Shaping a helical minibinder against a Divergent PAP2 family protein

A surface that mixes hydrocarbon side chains with polar and charged ones poses a chemical problem: a binder has to cover the oily patches while leaving each polar group either a partner or access to water. The largely helical site considered here, on a Divergent PAP2 family protein from Euryarchaeota, was such a surface.

Target sequence: MSLITNIINFFYNPIIFPTLIAYFASVFGKIIHESINKRHLVIQVAIQDGGMPSSHTATVIGLSTAIFLHEGMSTVFWVSLVFAFVVMKDATGIRWETGQQAKVINHILKKLRMGKVVDEELKELLGHTEAQVVGGFIFGVVFSYLAHNAFFG

Starting minibinder, 92 residues: SKFLKILIKKLIKQLKIAKKLRKQAKKEFKKTLKKLRKVIKKSGGSPSKKTKKLVKKLIKAHKKYKVYGSISLDIQLELDIAIILKVLEEKQ

The predicted pose of the binder on its target:
């Protein structure tokens, strides 16, 4: 059996594949959304935290959706769902606030024309709005469901 | 089991402490920011020794918020899993 066949069999899985589709769909959605807003192609948003929809939310909800479709309300499904909600809570709460604090600090440093008080500029793009998380949830459920049904249903 | 019941009670207590520390760091950040803005307004935007000290204090509060925030999320995850396991155990 070739290396390529082994790689395909690993990823062509009723849980892994729908989850990957949900992730990539959300990343392409972010690229399209930002590119329309800026009126040119913005690929860099694919690797950045933030943006619409939330790719972290889409991925974890896509995983829970795929597990549910494959094996129902198993113990693994419930654990995955708890993990998904903790990720969603982090994105809209603590990570969001952390990013907002960083924006305030960086603004003050620029306004005062202070040199580096820290070695690196603080990371401002953290977390998501509630709307971005809801968008991620919808992308996760829809694309994981469609992929599971199309290829494993 | 008695283990899960004891663990859940301990995690609830630890979560309350972690959330309190996180909220204190956020309050310290807001208070320091308010002081800093007043100092900047009075100085006309020129940085002073006091201004630099308050900026460093603001950054310290920000780092505390990140640390205690991360800790509270870790405990929340452990608590939620422990509750799920206890509920599943009771269904048997």
């Amino acid at each position: 059996m070739s290396l390529i066949t082994n790689i395909i069999n690993f990823f062509y899985n009723p849980i892994i594949f729908p989850t990957l589709i949900a992730y990539f769909a959300s990343v392409f959605g972010k690229i399209i959304h930002e590119s329309i807003n800026k009126r040119h192609l913005v690929i860099q948003v694919a690797i950045q935290d933030g943006g619409m929809p939330s790719s972290h939310t889409a991925t974890v909800i896509g995983l829970s959706t795929a597990i549910f479709l494959h094996e129902g309300m198993s113990t693994v499904f419930w654990v995955s769902l708890v993990f998904a909600f903790v990720v969603m809570k982090d994105a809209t709460g603590i990570r969001w606030e952390t990013g907002q604090q960083a924006k305030v600090i960086n603004h003050i440093l620029k306004k005062l024309r202070m040199g580096k008080v820290v070695d690196e500029e603080l990371k401002e793009l953290l977390g998501h709005t509630e709307a971005q998380v809801v968008g991620g949830f919808i992308f996760g459920v829809v694309f994981s469901y469609l992929a599971h049904n199309a290829f494993f249903g | 089991s008695k283990f899960l019941k004891i663990l859940i009670k301990k995690l609830i207590k630890q979560l309350k402490i972690a959330k309190k520390l996180r909220k204190q760091a956020k309050k310290e950040f807001k208070k320091t920011l308010k002081k800093l803005r007043k100092v900047i307004k009075k100085s006309g935007g020129s940085p002073s020794k006091k201004t630099k000290k308050l900026v460093k204090k603001l950054i310290k509060a920000h780092k505390k918020y990140k640390v205690y925030g991360s800790i509270s999320l870790d405990i929340q995850l452990e608590l939620d899993i422990a509750i799920i396991l206890k509920v599943l155990e009771e269904k048997q």

All structures were computer models, and every effect on binding was predicted from those models rather than measured. Each variant carried one or more swaps in the parent, meaning the best design so far. Swaps always refer to binder positions.

The first variant, P47A, replaced a loop proline that rested against target M114. The calculation did not distinguish it from the parent. Alanine kept the same contact, which suggested that the rigid proline ring was dispensable.

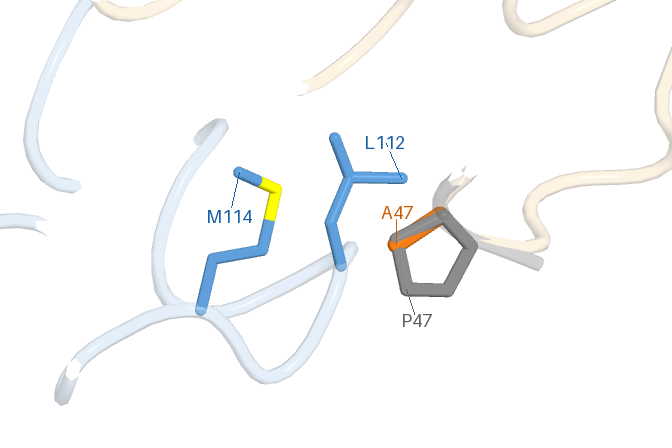
P47A near target L112 and M114, with the old side chain in gray, the new one in orange and target residues in blue. Here and below, any dashes link polar atoms that lie close in one sampled model; the description keeps to bonds found in a majority of the models.

I59V shortened an isoleucine in the binder's second helix that touched target I105 and V118. The variant performed about as well as the parent in silico. Valine retained I105 but no longer reached V118, a contact that apparently could be spared.

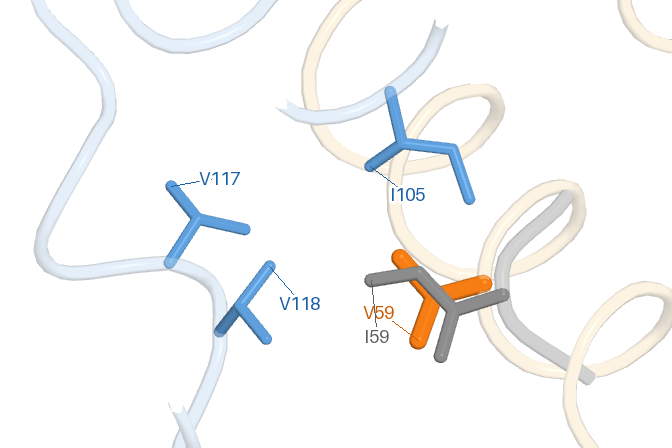
I59V with target I105, V117 and V118.

I59F put an aromatic ring in place of the same isoleucine, beside target I105 and V118. It was neither favored nor disfavored. Phenylalanine left I105 and lay against target V118, E120 and L122, while binder F29 picked up target V104. The ring may simply have traded one patch for another of similar value.

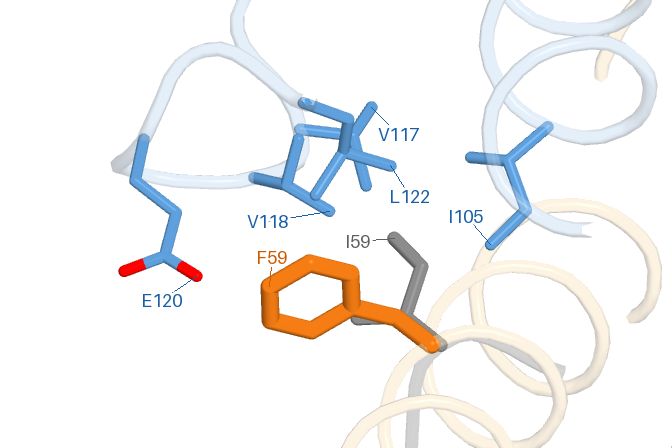
I59F among target I105, V117, V118, E120 and L122.

K52V/L58E altered the second helix where the lysine met target M114 and the leucine met target I105. The computed result was essentially unchanged. Both new residues kept those partners, and binder F29 and H62 gained target V104 and L122, respectively. Glutamate could plausibly lean its methylene groups on I105 while keeping its charge exposed.

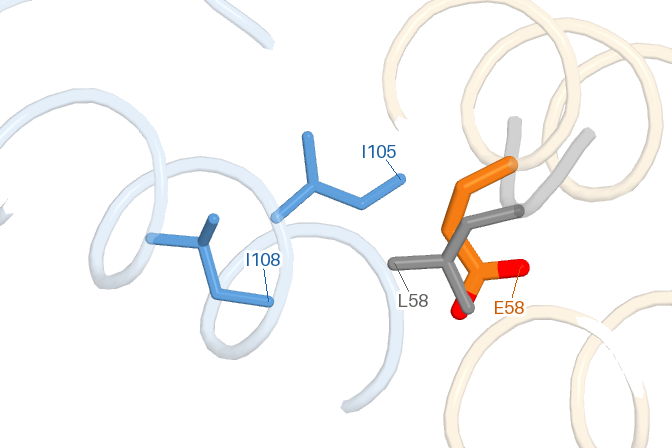
L58E beside target I105 and I108.

L58M/I81V changed that leucine next to target I105, along with a second-helix isoleucine that had no consistent target contact. The pair came out level with the parent. Methionine spanned target I105 and I108, valine grazed target V82, and binder F29 added target V104, but the extra contact brought no predicted benefit.

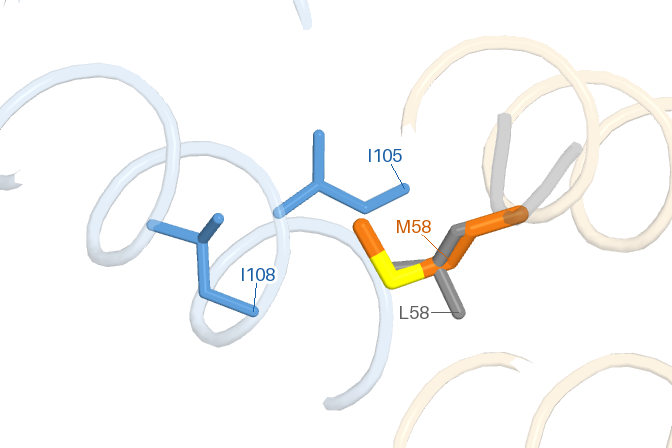
L58M beside target I105 and I108.

F29T replaced a first-helix phenylalanine that lay across target Q101 and I105. This variant underperformed the parent in silico. Threonine kept only Q101, and along the same helix binder K26, L33 and L36 lost their packing against target E97, V104 and I108, respectively. Gains elsewhere, including a salt bridge from binder R22 to target E97, did not compensate. A small, polar, beta-branched residue probably supported this stretch of helix less well against the target.

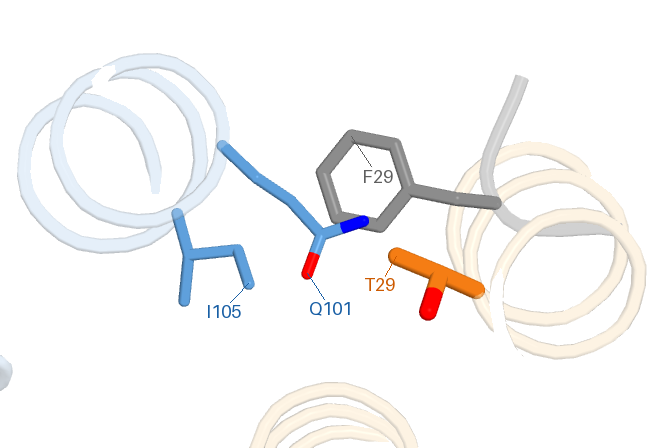
F29T facing target Q101 and I105.

L58M/I59A changed second-helix neighbors that both touched target I105, with the isoleucine also reaching V118. The calculation showed no clear preference. Methionine held I105 and alanine held V118, while binder F29 and K52 gained target V104 and V117, respectively. At least in this pairing, position 59 did not seem to need bulk.

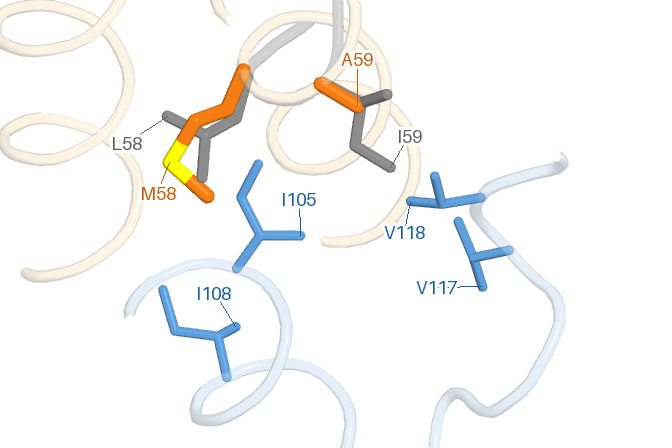
L58M/I59A with target I105, I108, V117 and V118.

P47L placed leucine at the loop position where proline contacted target M114. The result matched the parent's closely. Leucine also met M114, and binder K26 lost its packing against target E97. Together with P47A, this suggested that the loop position tolerated a range of sizes.

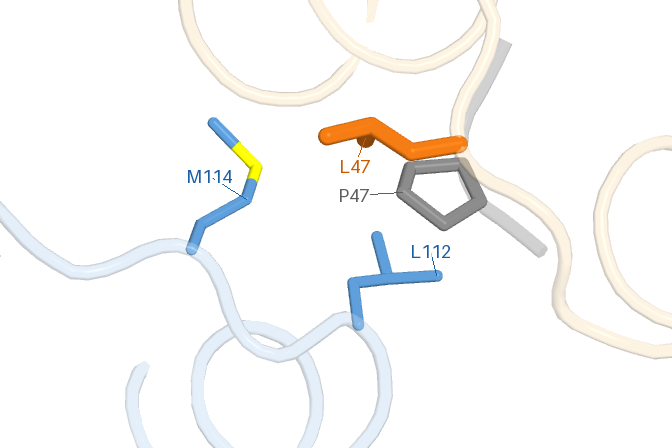
P47L near target L112 and M114.

F29L/G45D replaced the phenylalanine over target Q101 and I105 and a loop glycine that brushed target L112. In silico, the combination was neutral. Leucine touched only Q101, and aspartate skimmed target K111 and L112. Binder I59 lost target I105, while binder H62 gained target L122. Since leucine gave up I105 just as threonine had, that loss alone was unlikely to explain F29T. Hydrophobic character or helix preference offered a better account.

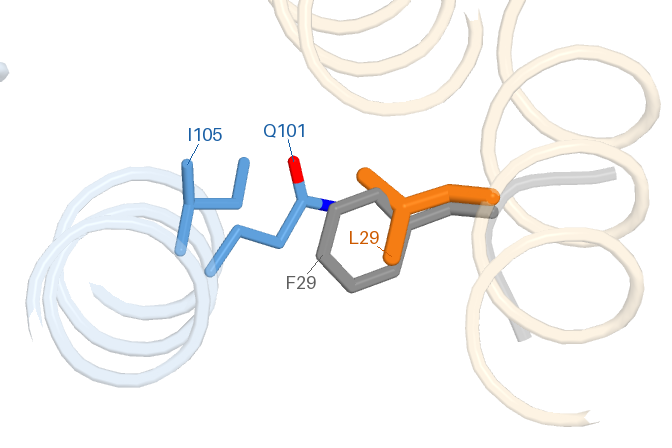
F29L facing target Q101 and I105.

L73K introduced a positive charge where a second-helix leucine sat against target D90 and I94. The calculation disfavored it. Lysine stayed beside D90 without forming a salt bridge and lost I94, although binder Y65 gained a hydrogen bond to target E97. The likely cost was exchanging hydrophobic contact for a poorly compensated charge, since a nearby acid does not guarantee an ion pair.

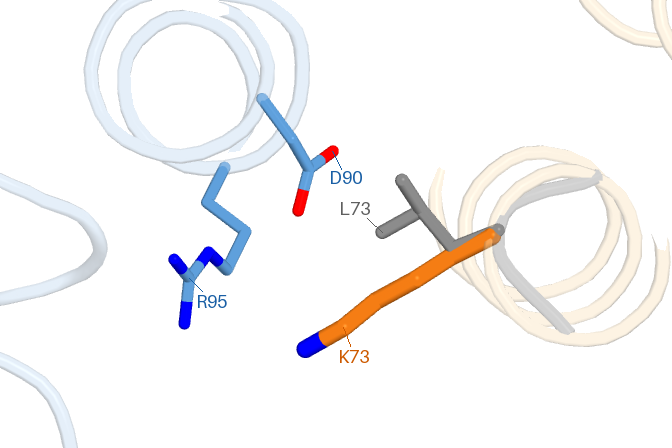
L73K with target D90 and R95, the old binder overlaid on the new pose.

K27Q removed the charge from a first-helix lysine that had no stable partner on the target. It made little computed difference. Glutamine also stayed clear of the target, as expected for a position outside the interface, though binder H62 picked up target L122.

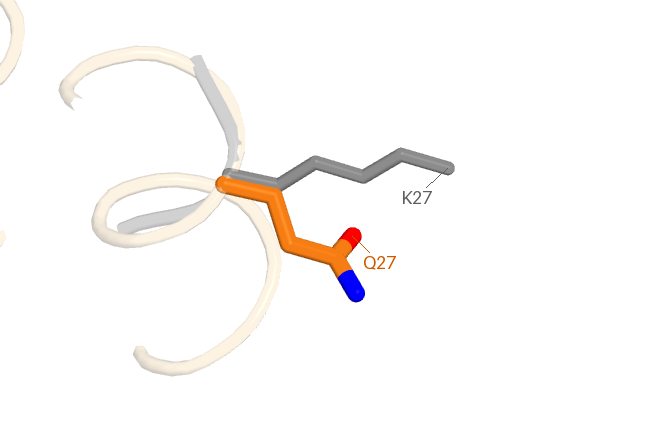
K27Q, with no target residue near enough to be drawn.

D80A replaced a second-helix aspartate that lay against target V82. The variant outperformed the parent in silico and became the new parent. Alanine met target F83 and the binder shifted its pose: binder L73 gained target H56 and A91, and binder D74 formed a hydrogen bond to H56. A carboxylate is costly to strip of water beside nonpolar groups, so exchanging it for a small, helix-friendly side chain probably let the helix settle differently. The variants that followed all carried D80A.

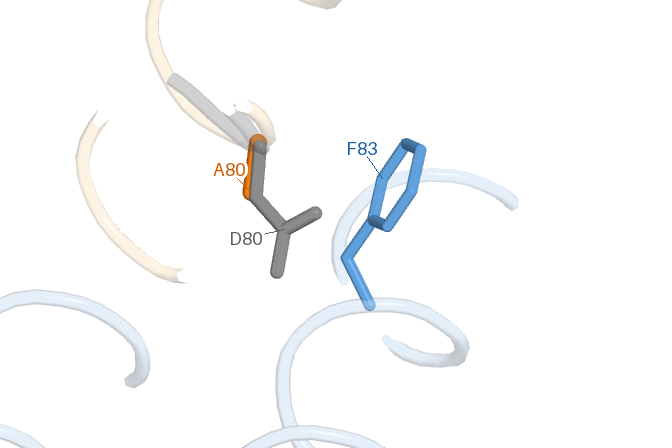
D80A beside target F83, the old binder overlaid on the new pose.

Y65F removed the hydroxyl from a second-helix tyrosine that contacted target I94, E97 and Q101. The calculation rated it on a par with the new parent. The ring now touched E97, T98 and Q101. Among other adjustments, binder K66 formed a salt bridge with target E121 and binder K26 lost its packing against E97. The hydroxyl appeared to contribute little.

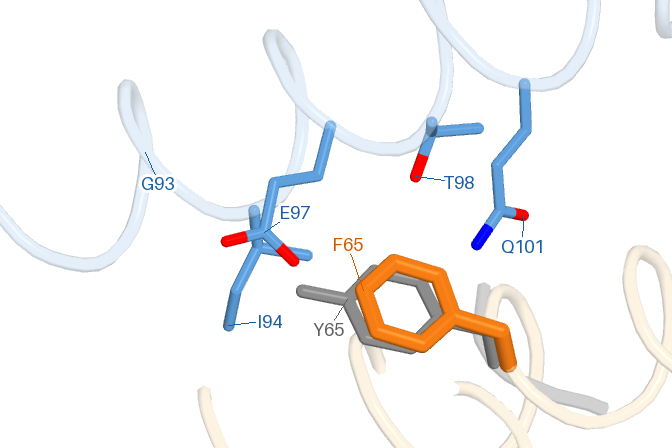
Y65F with target G93, I94, E97, T98 and Q101.

I84S put a small polar residue in place of a second-helix isoleucine that, in the shifted pose, nestled among target L63, V76, V79, S80 and F83. The predicted outcome hardly moved. Serine kept only L63, while binder L79 and V87 gained target F83 and V76, respectively. Those neighbors may have compensated, but the contacts did not fully explain the tolerance.

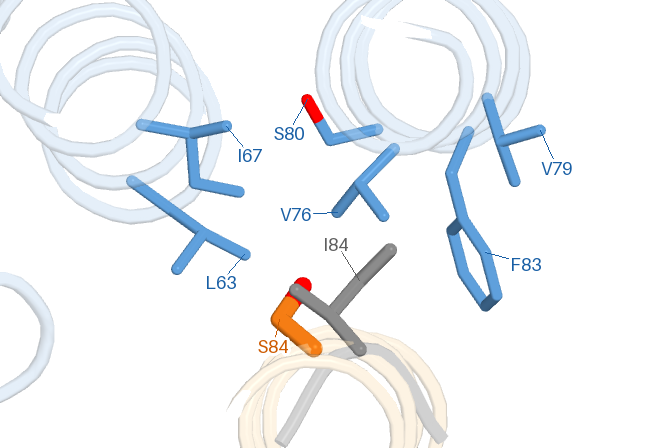
I84S among target L63, I67, V76, V79, S80 and F83.

K66A trimmed a second-helix lysine that leaned on target L126 in this parent. Neither design was clearly preferred in silico. Alanine made only glancing contact with target T98, suggesting that the long side chain had added little.

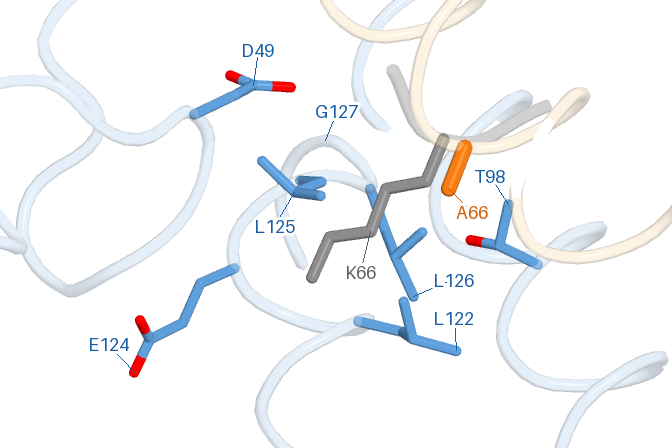
K66A with target D49, T98, L122 and E124 through G127.

F29M/L85E changed the first-helix phenylalanine over target Q101 and I105 and a second-helix leucine touching target I16. The variant drew level with the parent. Both replacements preserved those contacts, and binder I59, H62 and K66 gained target V117, L122 and E121, respectively, the last through a salt bridge. Methionine fitted the idea that position 29 needed a sizable hydrophobic group, aromatic or not.

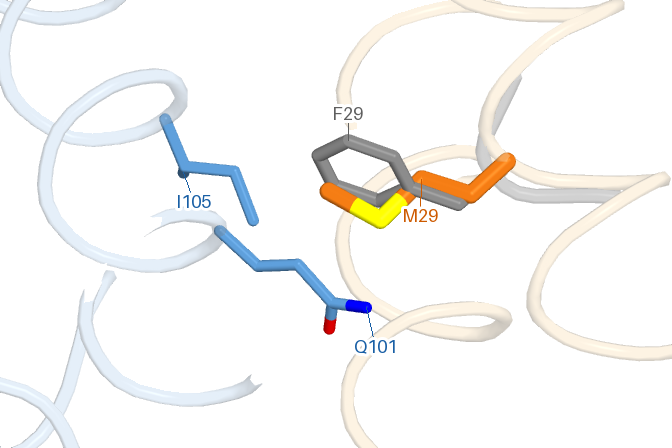
F29M facing target Q101 and I105.

L77V/V87L shortened a second-helix leucine set against target H56, T59 and V60, and lengthened a valine farther along that only brushed target V76. The calculation favored the pair, and it became the parent. Binder V77 retained H56, T59 and V60, while binder L87 settled against target V79. The longer reach at 87 may have improved hydrophobic contact, or the smaller residue at 77 may have eased the fit. Neither swap was tried alone, so the credit belonged to the pair.

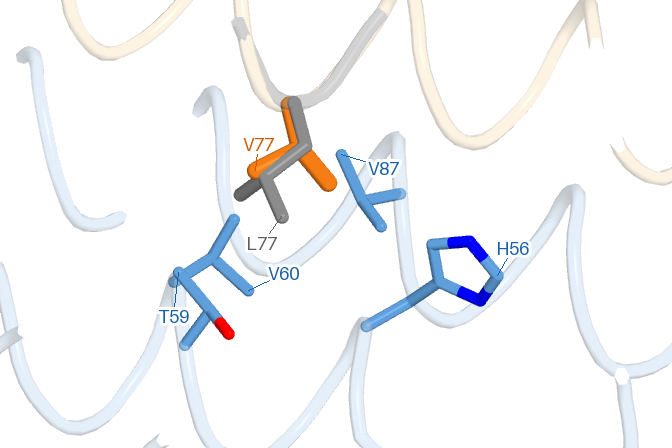
L77V with target H56, T59, V60 and V87.

L88N placed an amide near the end of the second helix, where leucine contacted target I15 and V76. It left the computed standing about the same. Asparagine only skirted target I15, E71 and V76. Elsewhere, binder K19 formed a salt bridge with target D90, binder F29 gained target V104, and binder I84 traded target V79 for I67, changes that may have offset the lighter contact.

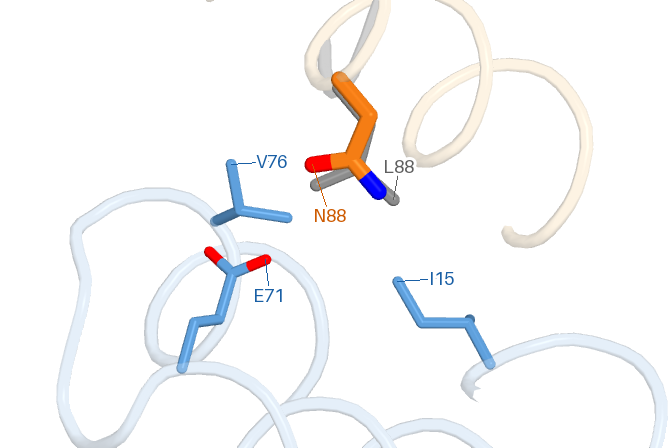
L88N near target I15, E71 and V76.

The best design overall carried L77V/D80A/V87L. It outperformed the starting design by a wide margin in silico, and its interface was predicted with confidence.

Final sequence: SKFLKILIKKLIKQLKIAKKLRKQAKKEFKKTLKKLRKVIKKSGGSPSKKTKKLVKKLIKAHKKYKVYGSISLDIQVELAIAIILKLLEEKQ

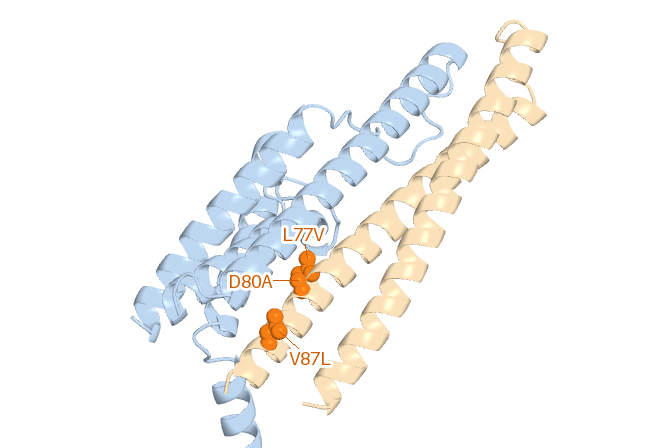
The final complex, with the target in pale blue, the binder in pale orange and the side chains of L77V/D80A/V87L as orange spheres.

The predictions favored a binder that covered two regions of this target with mostly nonpolar helical faces. In one, binder F29, L33, L36, L58, I59, H62 and Y65 lined the target helix from E97 to I108, supported by a salt bridge from binder K26 to target E97 and a hydrogen bond from binder H62 to target Q101. Position 29 suited a sizable hydrophobic residue, whether phenylalanine or, in paired swaps, leucine or methionine. Binder positions 47, 58 and 59 accepted varied side chains without gain.

In the other region, the calculation preferred leucine to lysine at binder position 73, against target H56, D90, A91 and I94, and a small uncharged residue at 80, facing target F83. It also favored valine at 77 together with leucine at 87, against target V60 and V79, respectively. Binder D74 and Q76 supplied hydrogen bonds to target H56 and D90, while binder I84, L85 and L88 extended the nonpolar face but tolerated polar replacements. The choices to avoid, according to the predictions, were a small polar residue such as threonine at 29, a lysine at 73 and an aspartate at 80.